Redesigning a nanobody against a Flavobacteriales plasmid stabilization protein

The nanobody covered a surface of this plasmid stabilization protein where helices lie beside a strand near the N-terminus. The patch mixed hydrophobic side chains with lysines and arginines. All the structures and binding effects described here were computed, and none has been tested by experiment.

Target sequence: MKFKVLADPRVQLDLQEAMDFLKSRRKGLELRFIADYKNCLRILGTNPFFDVRYNEIRCLPLQVFKYLIRFKVDEENKTVIVITVISTYRDPKTSWLQK

Starting nanobody: QVQLVESGGGLVQAGGSLRLSCAASGRTASYYDMGWFRQAQGKEREFVATISPGGSYTYYTNSVKGRFTISRDDATNTVYLQMNSLKPEDTAIYYCAAERSIFTLDPDNLEYYAYWGQGTQVTVSS

The two are predicted to dock like this:
């Protein structure tokens, strides 16, 4: 089963903020972040049915970087909608995902 | 803006090899999924391979899996397609493509790509 992955316009701002931060820490980290993020989108495109946290929102942490993808699934249209991408240092509820 | 220029096509005997190159220009080209598509005479353009930023994910259409290898060199903004064990059915114009946006994903769909090269001809004689 294949899902298209779309994003709320806010996600562009979320990603730019993350990339700018990571680039300021070390040149090249933003490329690795993009790779990690895109890999997670591929996971969602293959099977997005992670447990619902609340209000139909599901979560998938990045595998390398301490960021969390928050998304919804529109099963009827076979579409994943990414709502936000947030740092786990900025959301105490998600700090446990990187253990 | 991203501009793409393919090279490396040509005539080769069945069983032979070719390496295609795609030079990308633009300061953010390394942030995008890049792909190869091909179009045989009288047929629709079809997906061949895709590669993610940093090269961590690659995907191939079934007919080329095990024979073709996509790679990228982000220092030179170049994407490659190494084509081994070529068959007459691989004859086509090969196009390099770059994705429209980094925050969505539909990489085997033509509409996912916003930037295309001019194409390079590959002809495999039997």
């Amino acid at each position: 089963m294949k899902f298209k992955v779309l994003a709320d316009p806010r996600v562009q701002l979320d990603l730019q903020e993350a990339m700018d931060f990571l680039k300021s820490r070390r040149k090249g980290l933003e490329l690795r972040f993009i790779a990690d993020y895109k890999n997670c989108l591929r996971i969602l495109g293959t099977n997005p049915f992670f447990d619902v946290r609340y209000n139909e929102i599901r979560c998938l942490p990045l595998q390398v970087f301490k960021y969390l993808i928050r998304f919804k699934v529109d099963e009827e249209n076979k579409t994943v909608i990414v709502i936000t991408v947030i740092s786990t240092y900025r959301d105490p509820k998600t700090s446990w995902l990187q253990k | 803006q991203v501009q793409l220029v393919e090279s490396g096509g040509g005539l080769v005997q069945a069983g032979g090899s070719l390496r295609l190159s795609c030079a990308a220009s633009g300061r953010t080209a390394s942030y995008y999924d890049m792909g190869w598509f091909r179009q045989a005479q009288g047929k629709e353009r079809e997906f061949v391979a895709t590669i993610s930023p940093g090269g961590s994910y690659t995907y191939y259409t079934n007919s080329v899996k095990g024979r073709f290898t996509i790679s990228r060199d982000d220092a030179t903004n170049t994407v490659y397609l190494q084509m081994n064990s070529l068959k007459p059915e691989d004859t086509a114009i090969y196009y390099c493509a770059a994705e429209r946006s980094i925050f969505t994903l539909d990489p085997d769909n033509l509409e996912y790509y916003a930037y295309w090269g001019q194409g390079t001809q590959v002809t495999v004689s039997s």

Residues are numbered sequentially along each chain, without an antibody numbering scheme. At the start, the binder's CDR1 and CDR2 lay against the helices, while CDR3 reached across both helices and strand. Every change was made in the binder, and each round was built on and compared with the best design so far.

Round 1. F103I/T104W altered neighbouring CDR3 residues. Phe103 had rested against the target's Gln12 and Leu15, and Thr104 against its Leu6. Predicted affinity held about level, and the starting design stayed. Ile103 additionally reached target Ala7 and Val11, Trp104 remained on Leu6, and both kept their backbone hydrogen bonds. Nearby losses, including the backbone hydrogen bond from binder Ile102 to target Lys38, may have offset the added packing.

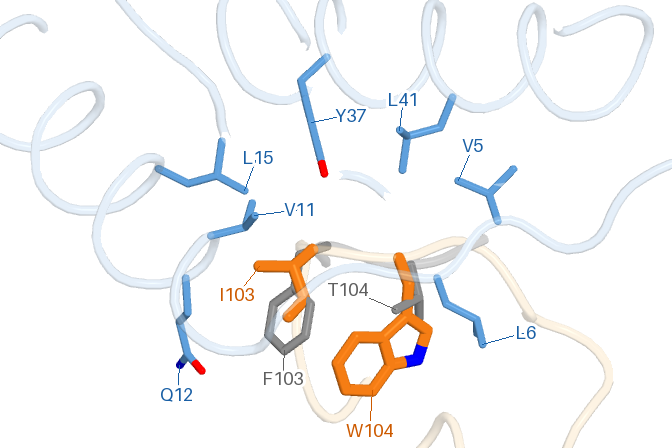
F103I/T104W near target Leu6, Gln12 and Leu15, with old side chains in gray, new ones in orange and target residues in blue. Here and below, any dashes link polar atoms that lie close in one sampled model; the discussion ignores those that don't recur across predictions.

Round 2. D33K reversed the charge of a CDR1 aspartate that formed salt bridges with the target's Lys38 and Arg42. The variant was predicted to bind worse and was dropped. It could not be placed reliably, but a lysine facing those basic residues would plausibly replace attraction with repulsion.

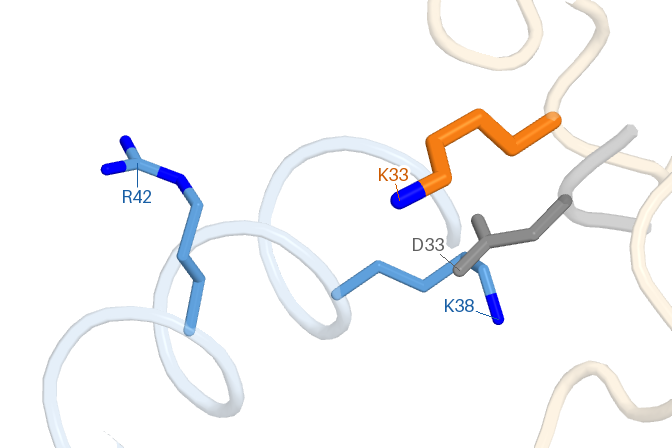
D33K with target Lys38 and Arg42.

Round 3. L105W enlarged a CDR3 leucine that lay against target Val5, Leu41 and Arg42 and shared a main-chain hydrogen bond with Val5. Predicted affinity rose sharply, making this the best design so far. Trp105 kept those interactions and extended to target Lys2 and Gly45, although binder Ile102 lost its hydrogen bond to Lys38. The broad indole ring probably filled the space between strand and helix more completely than leucine had.

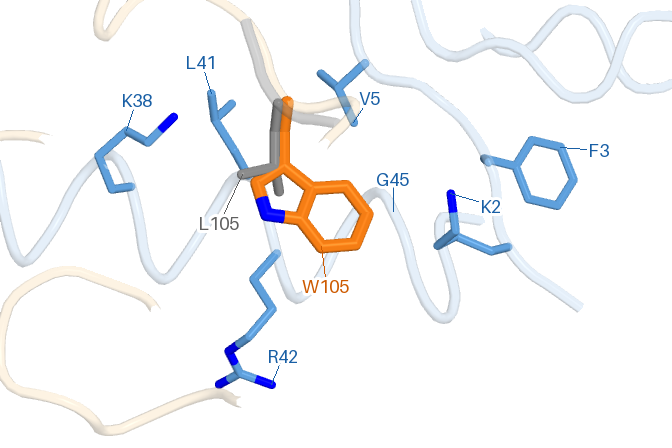
L105W among target Lys2, Val5, Leu41, Arg42 and Gly45.

Round 4. W105E/D106A put an acid in place of that tryptophan and trimmed the adjacent Asp106, which had paired with target Lys2 and leaned on Lys4. Predicted affinity fell steeply, and both changes were discarded. No dependable model of the complex emerged. Losing the ring, bringing charge into a partly hydrophobic site and removing a salt bridge could each have contributed.

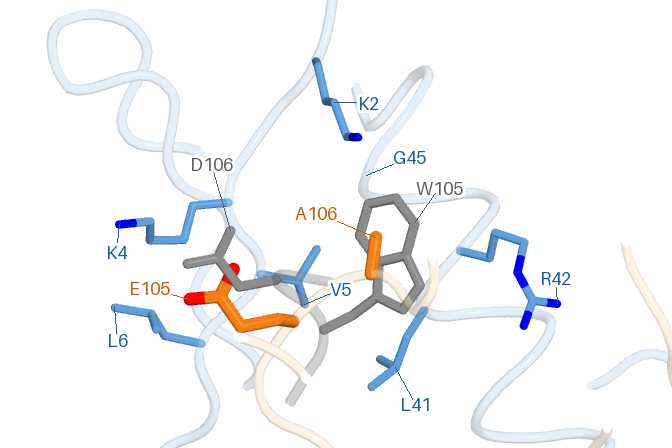
W105E/D106A with target Lys2, Lys4, Val5 and Leu41.

Round 5. W105D/D108E replaced the same tryptophan between strand and helix and lengthened CDR3's Asp108, another salt-bridge partner of target Lys2. This pair was predicted to bind far worse and was set aside. Its placement was uncertain. Because position 108 kept its charge, the exchange of indole for a small acid seemed the likelier cause, though it was not tested alone.

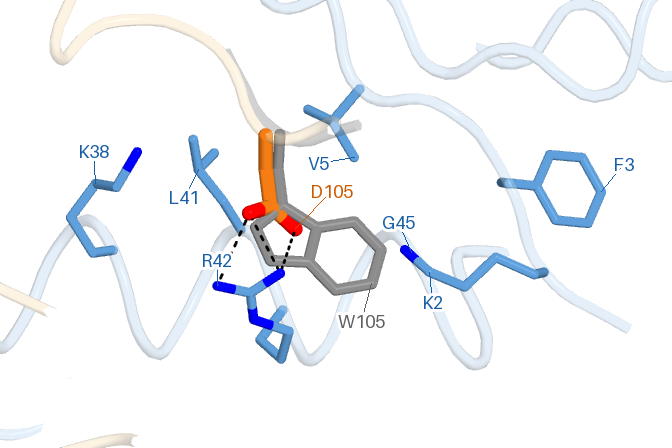
W105D with target Lys2, Val5, Leu41 and Arg42.

Round 6. W105T, on its own, substituted a small polar residue for the ring that spanned target Lys2, Val5, Leu41, Arg42 and Gly45. Predicted affinity fell, so tryptophan stayed. Thr105 preserved the main-chain hydrogen bond but touched only Val5 and Leu41, suggesting that the reach of the side chain mattered beyond the backbone pairing.

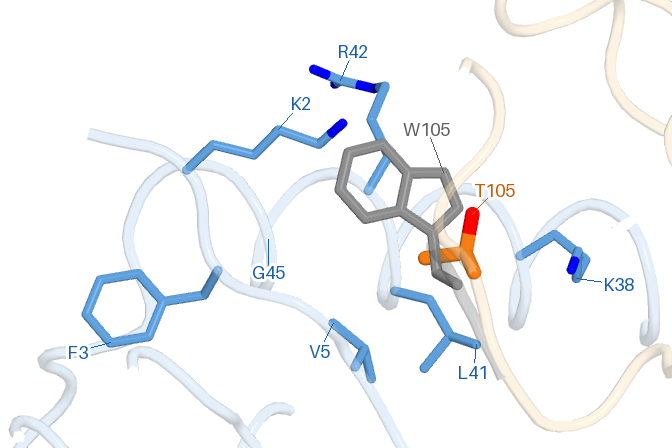
W105T among target Val5, Leu41, Arg42 and Gly45.

Round 7. I102D/D106E changed CDR3's Ile102, which contacted target Met19 and Ile34, along with Asp106, the partner of target Lys2 and Lys4. There was little difference in predicted affinity, and the pair was not kept. Asp102 made no lasting contact, and Glu106 retained only Lys4. The nanobody shifted, bringing its Tyr57 onto target Thr46 and separating its Asp33 from Lys38. That repositioning may have compensated for the losses.

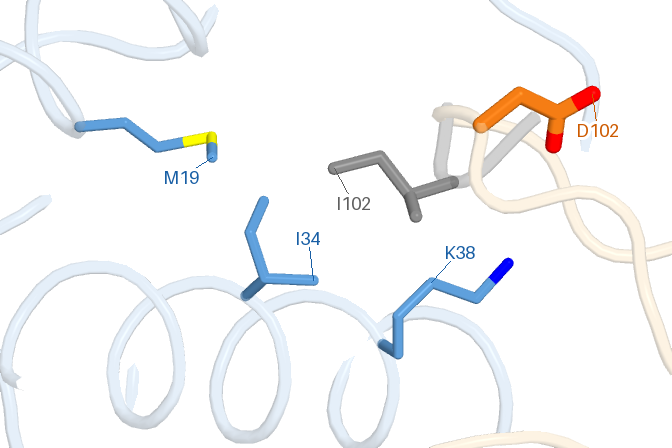
I102D with target Met19, Ile34 and Lys38.

Round 8. Y31I exchanged a CDR1 tyrosine lying on the target's Leu31 and Ile34 for a smaller hydrophobic residue. The variant was predicted to bind about as well, and tyrosine was retained. Ile31 only grazed those residues, while target Lys38 lost its salt bridge to binder Asp33 and gained contact with Ile102. The tyrosine's packing apparently added little in this setting.

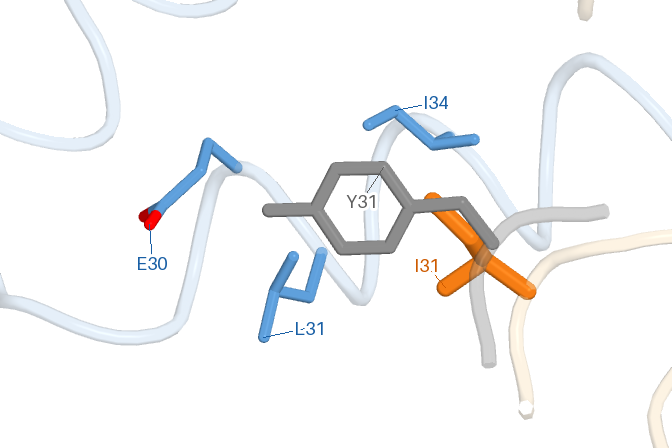
Y31I beside target Glu30, Leu31 and Ile34.

Round 9. D33L removed the CDR1 charge that was then paired with target Lys38. Predicted affinity rose, and Leu33 joined Trp105 in the best design so far. The leucine had no consistent target contact. However, binder Ile102 regained its backbone hydrogen bond to Lys38, and Trp105 met that lysine while leaving Lys2 and Gly45. The benefit may therefore have been indirect, arising from how CDR3 settled.

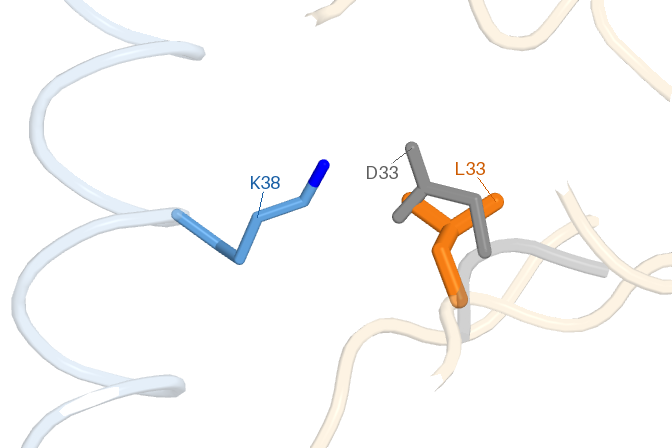
D33L with target Lys38.

Round 10. D106E added a methylene to the CDR3 aspartate resting on target Lys4. Predicted affinity fell a long way, and the change was rejected. Glu106 still touched Lys4, and the only loss was between binder Asp74 and target Leu31. These contacts did not explain so large a fall, particularly as the same change had been tolerated alongside I102D in an earlier background.

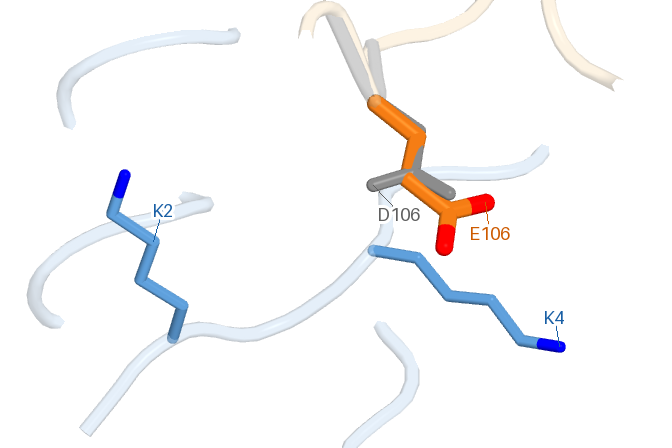
D106E near target Lys2 and Lys4.

Round 11. I102Q/W105Q made two hydrophobic CDR3 positions polar. Ile102 had contacted target Met19, and Trp105 had lain against Val5, Lys38, Leu41 and Arg42. The result was predicted to bind much worse and went no further. Its binding geometry was unresolved. Loss of the tryptophan's packing would fit round 6, but a contribution from Gln102 could not be excluded.

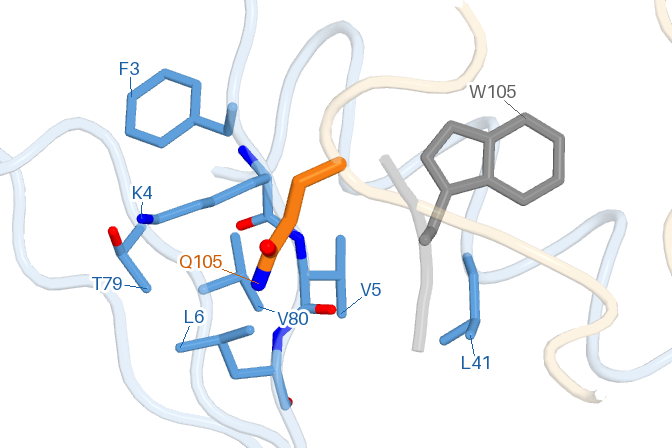
W105Q, with the variant superimposed on the earlier design's pose, near target Phe3, Val5 and Leu41.

Round 12. I102W/D106E enlarged the isoleucine on target Met19 and again lengthened the aspartate on Lys4. A large fall in predicted affinity ruled the pair out. Trp102 reached target Leu15, Met19 and Ile34, and Glu106 stayed on Lys4, while binder Tyr31 lost a hydrogen bond to target Glu30. Since D106E alone had been very costly, the tryptophan could not be blamed, but its extra packing brought no rescue.

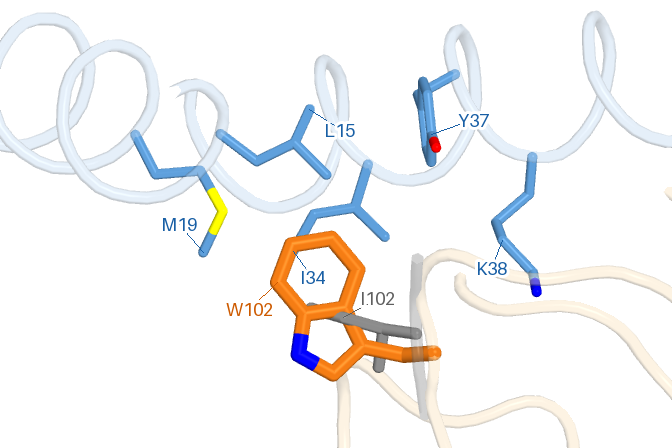
I102W among target Leu15, Met19 and Ile34.

Round 13. W105V kept position 105 hydrophobic but removed the ring that covered target Val5, Lys38, Leu41 and Arg42. Predicted affinity fell heavily, and Trp105 remained. The variant had no trustworthy placement. Taken with leucine and threonine, this suggested that the site rewarded size and a broad surface, which a short branched side chain could not supply.

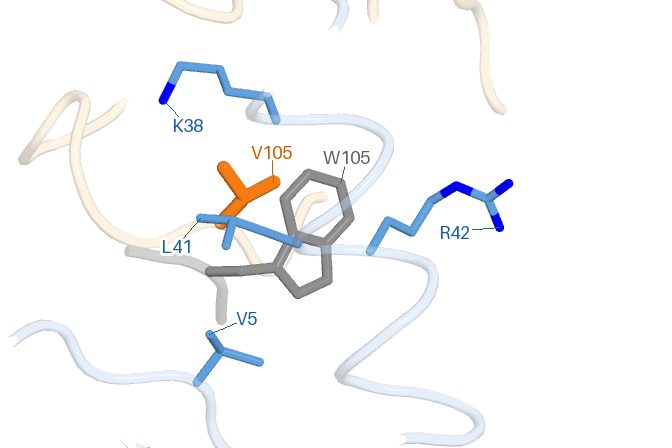
W105V with target Val5, Lys38, Leu41 and Arg42.

Round 14. E99Y replaced the CDR3 glutamate that formed a salt bridge with target Lys38. The design was predicted to bind far worse, so glutamate was kept. New contacts could not be assigned with confidence. With Asp33 already gone, Lys38 had probably lost its remaining acidic partner, although tyrosine's bulk might also have disturbed the loop.

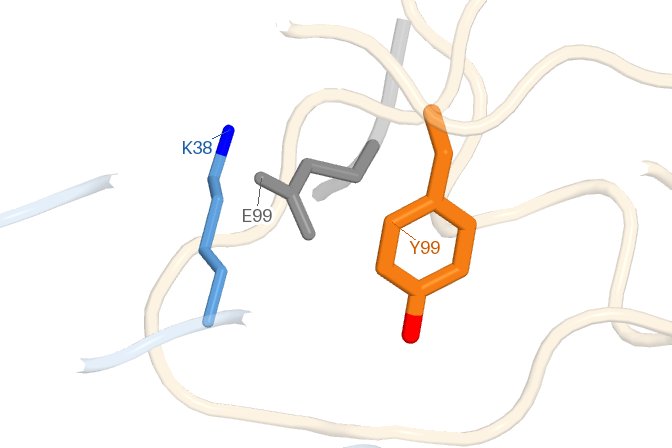
E99Y with target Lys38.

Round 15. G54L/E111S added a side chain at CDR2's Gly54, which only brushed target Leu31, and shortened CDR3's Glu111, which had no stable target contact. Predicted affinity rose, and both changes entered the best design so far. Leu54 lay against target Leu31, Arg32 and Ala35, and binder Tyr31 gained contact with Leu31 as Asp74 lost it. Ser111 stayed unengaged. New packing on the helix was the more visible explanation, but the changes were never separated.

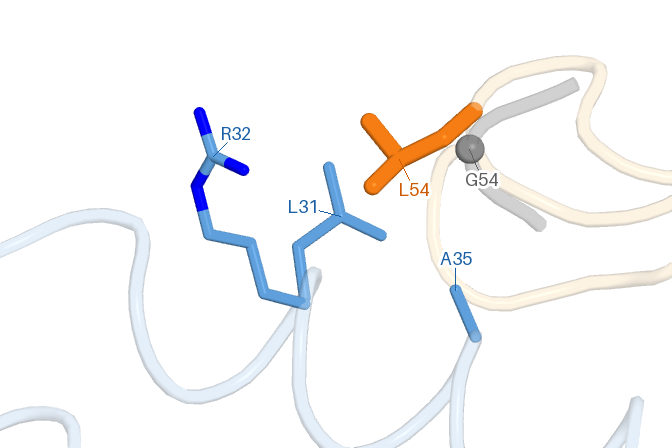
G54L beside target Leu31, Arg32 and Ala35.

Round 16. N109K placed a positive charge at a CDR3 position that had no regular partner on the target. Predicted affinity was essentially unchanged, and asparagine stayed. Lys109 came close to the target's Lys2, but such flexible side chains could presumably accommodate the like charges at little cost.

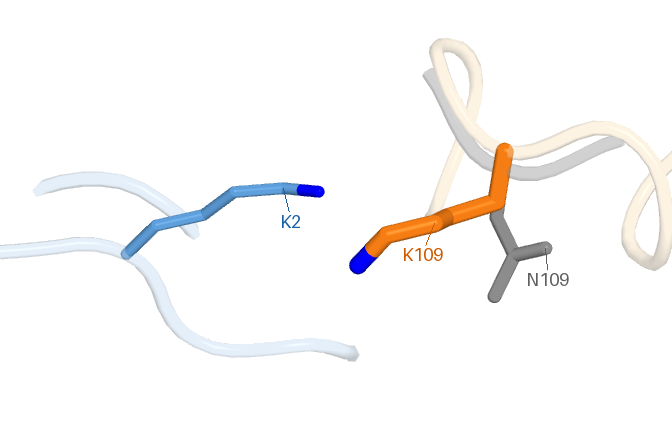
N109K with target Lys2.

Round 17. Y112Q replaced a CDR3 tyrosine that hydrogen-bonded to target Lys38. This variant was predicted to bind worse and was not carried forward. Gln112 made no persistent contact. Glutamine can accept a hydrogen bond, but it probably lacked the reach and rigidity to do so here.

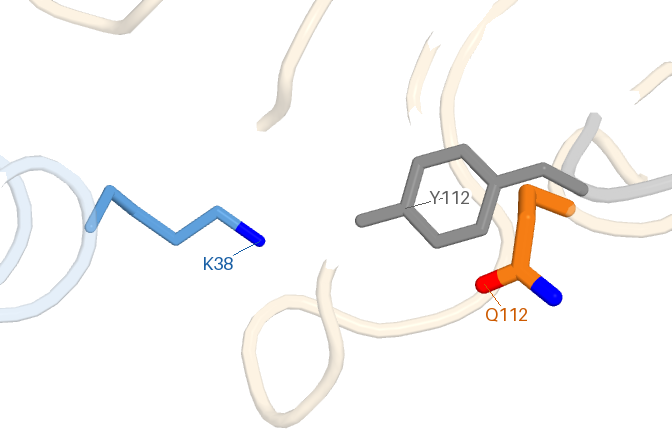
Y112Q with target Lys38.

Round 18. L33D/S52G restored the CDR1 aspartate and removed a CDR2 side chain, at positions where neither residue had been in steady contact with the target. Predicted affinity rose, and both changes were kept. Asp33 again paired with target Lys38, which traded contact with binder Trp105 for Tyr57. Gly52 remained unengaged, but binder Ser56 now touched target Ala35 and hydrogen-bonded to its backbone. Glycine may have let CDR2 settle closer. Given that removing Asp33 had helped in round 9, the salt bridge alone could not be credited.

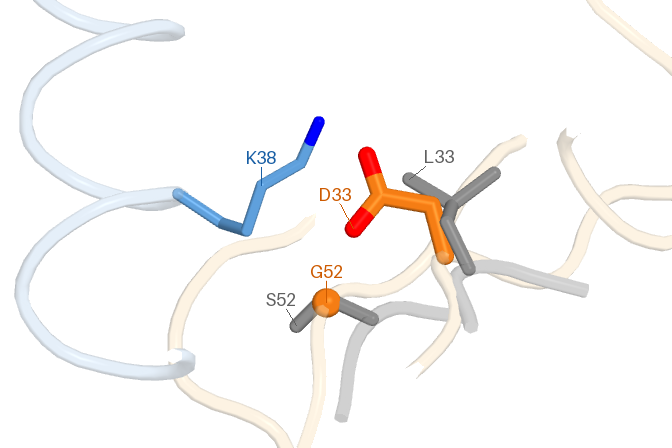
L33D/S52G with target Lys38.

The best design overall came from round 18 and differed from the start by S52G/G54L/L105W/E111S. It was predicted to bind far better than the starting nanobody, and its interface was modelled with confidence.

Final nanobody: QVQLVESGGGLVQAGGSLRLSCAASGRTASYYDMGWFRQAQGKEREFVATIGPLGSYTYYTNSVKGRFTISRDDATNTVYLQMNSLKPEDTAIYYCAAERSIFTWDPDNLSYYAYWGQGTQVTVSS

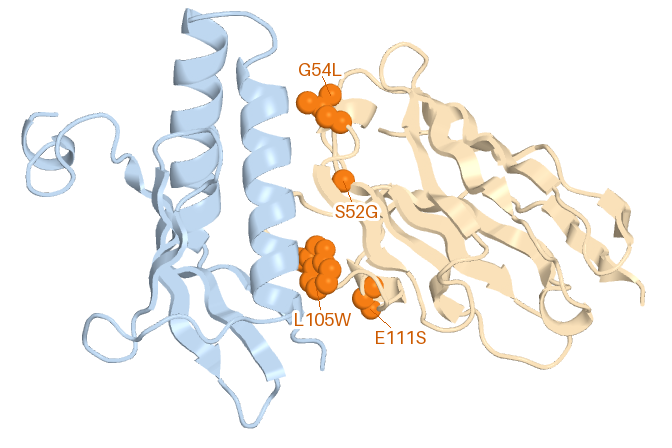
The final complex, with the target pale blue, the binder pale orange and side chains that differ from the start as orange spheres.

The predictions favored, most clearly, a large aromatic residue at binder position 105, covering target Val5, Leu41 and Arg42 while its backbone paired with the strand. They also favored polar partners for target Lys38, namely the acid of Glu99 and the hydroxyl of Tyr112. Position 33 accepted aspartate or leucine depending on its surroundings, and the short acid Asp106 was the safer choice beside target Lys2 and Lys4. In CDR2, the preferred design had a hydrophobic Leu54 against the helix and glycine at 52, though each arrived with another change.

The predictions argued against small or polar residues at binder position 105, a positive charge at 33, glutamate at 106, and the loss of Glu99 or Tyr112. Binder positions 31, 103, 104 and 109 tolerated the substitutions tried without benefit, and added packing at 102 or 103 did not, in the combinations tried, raise predicted affinity.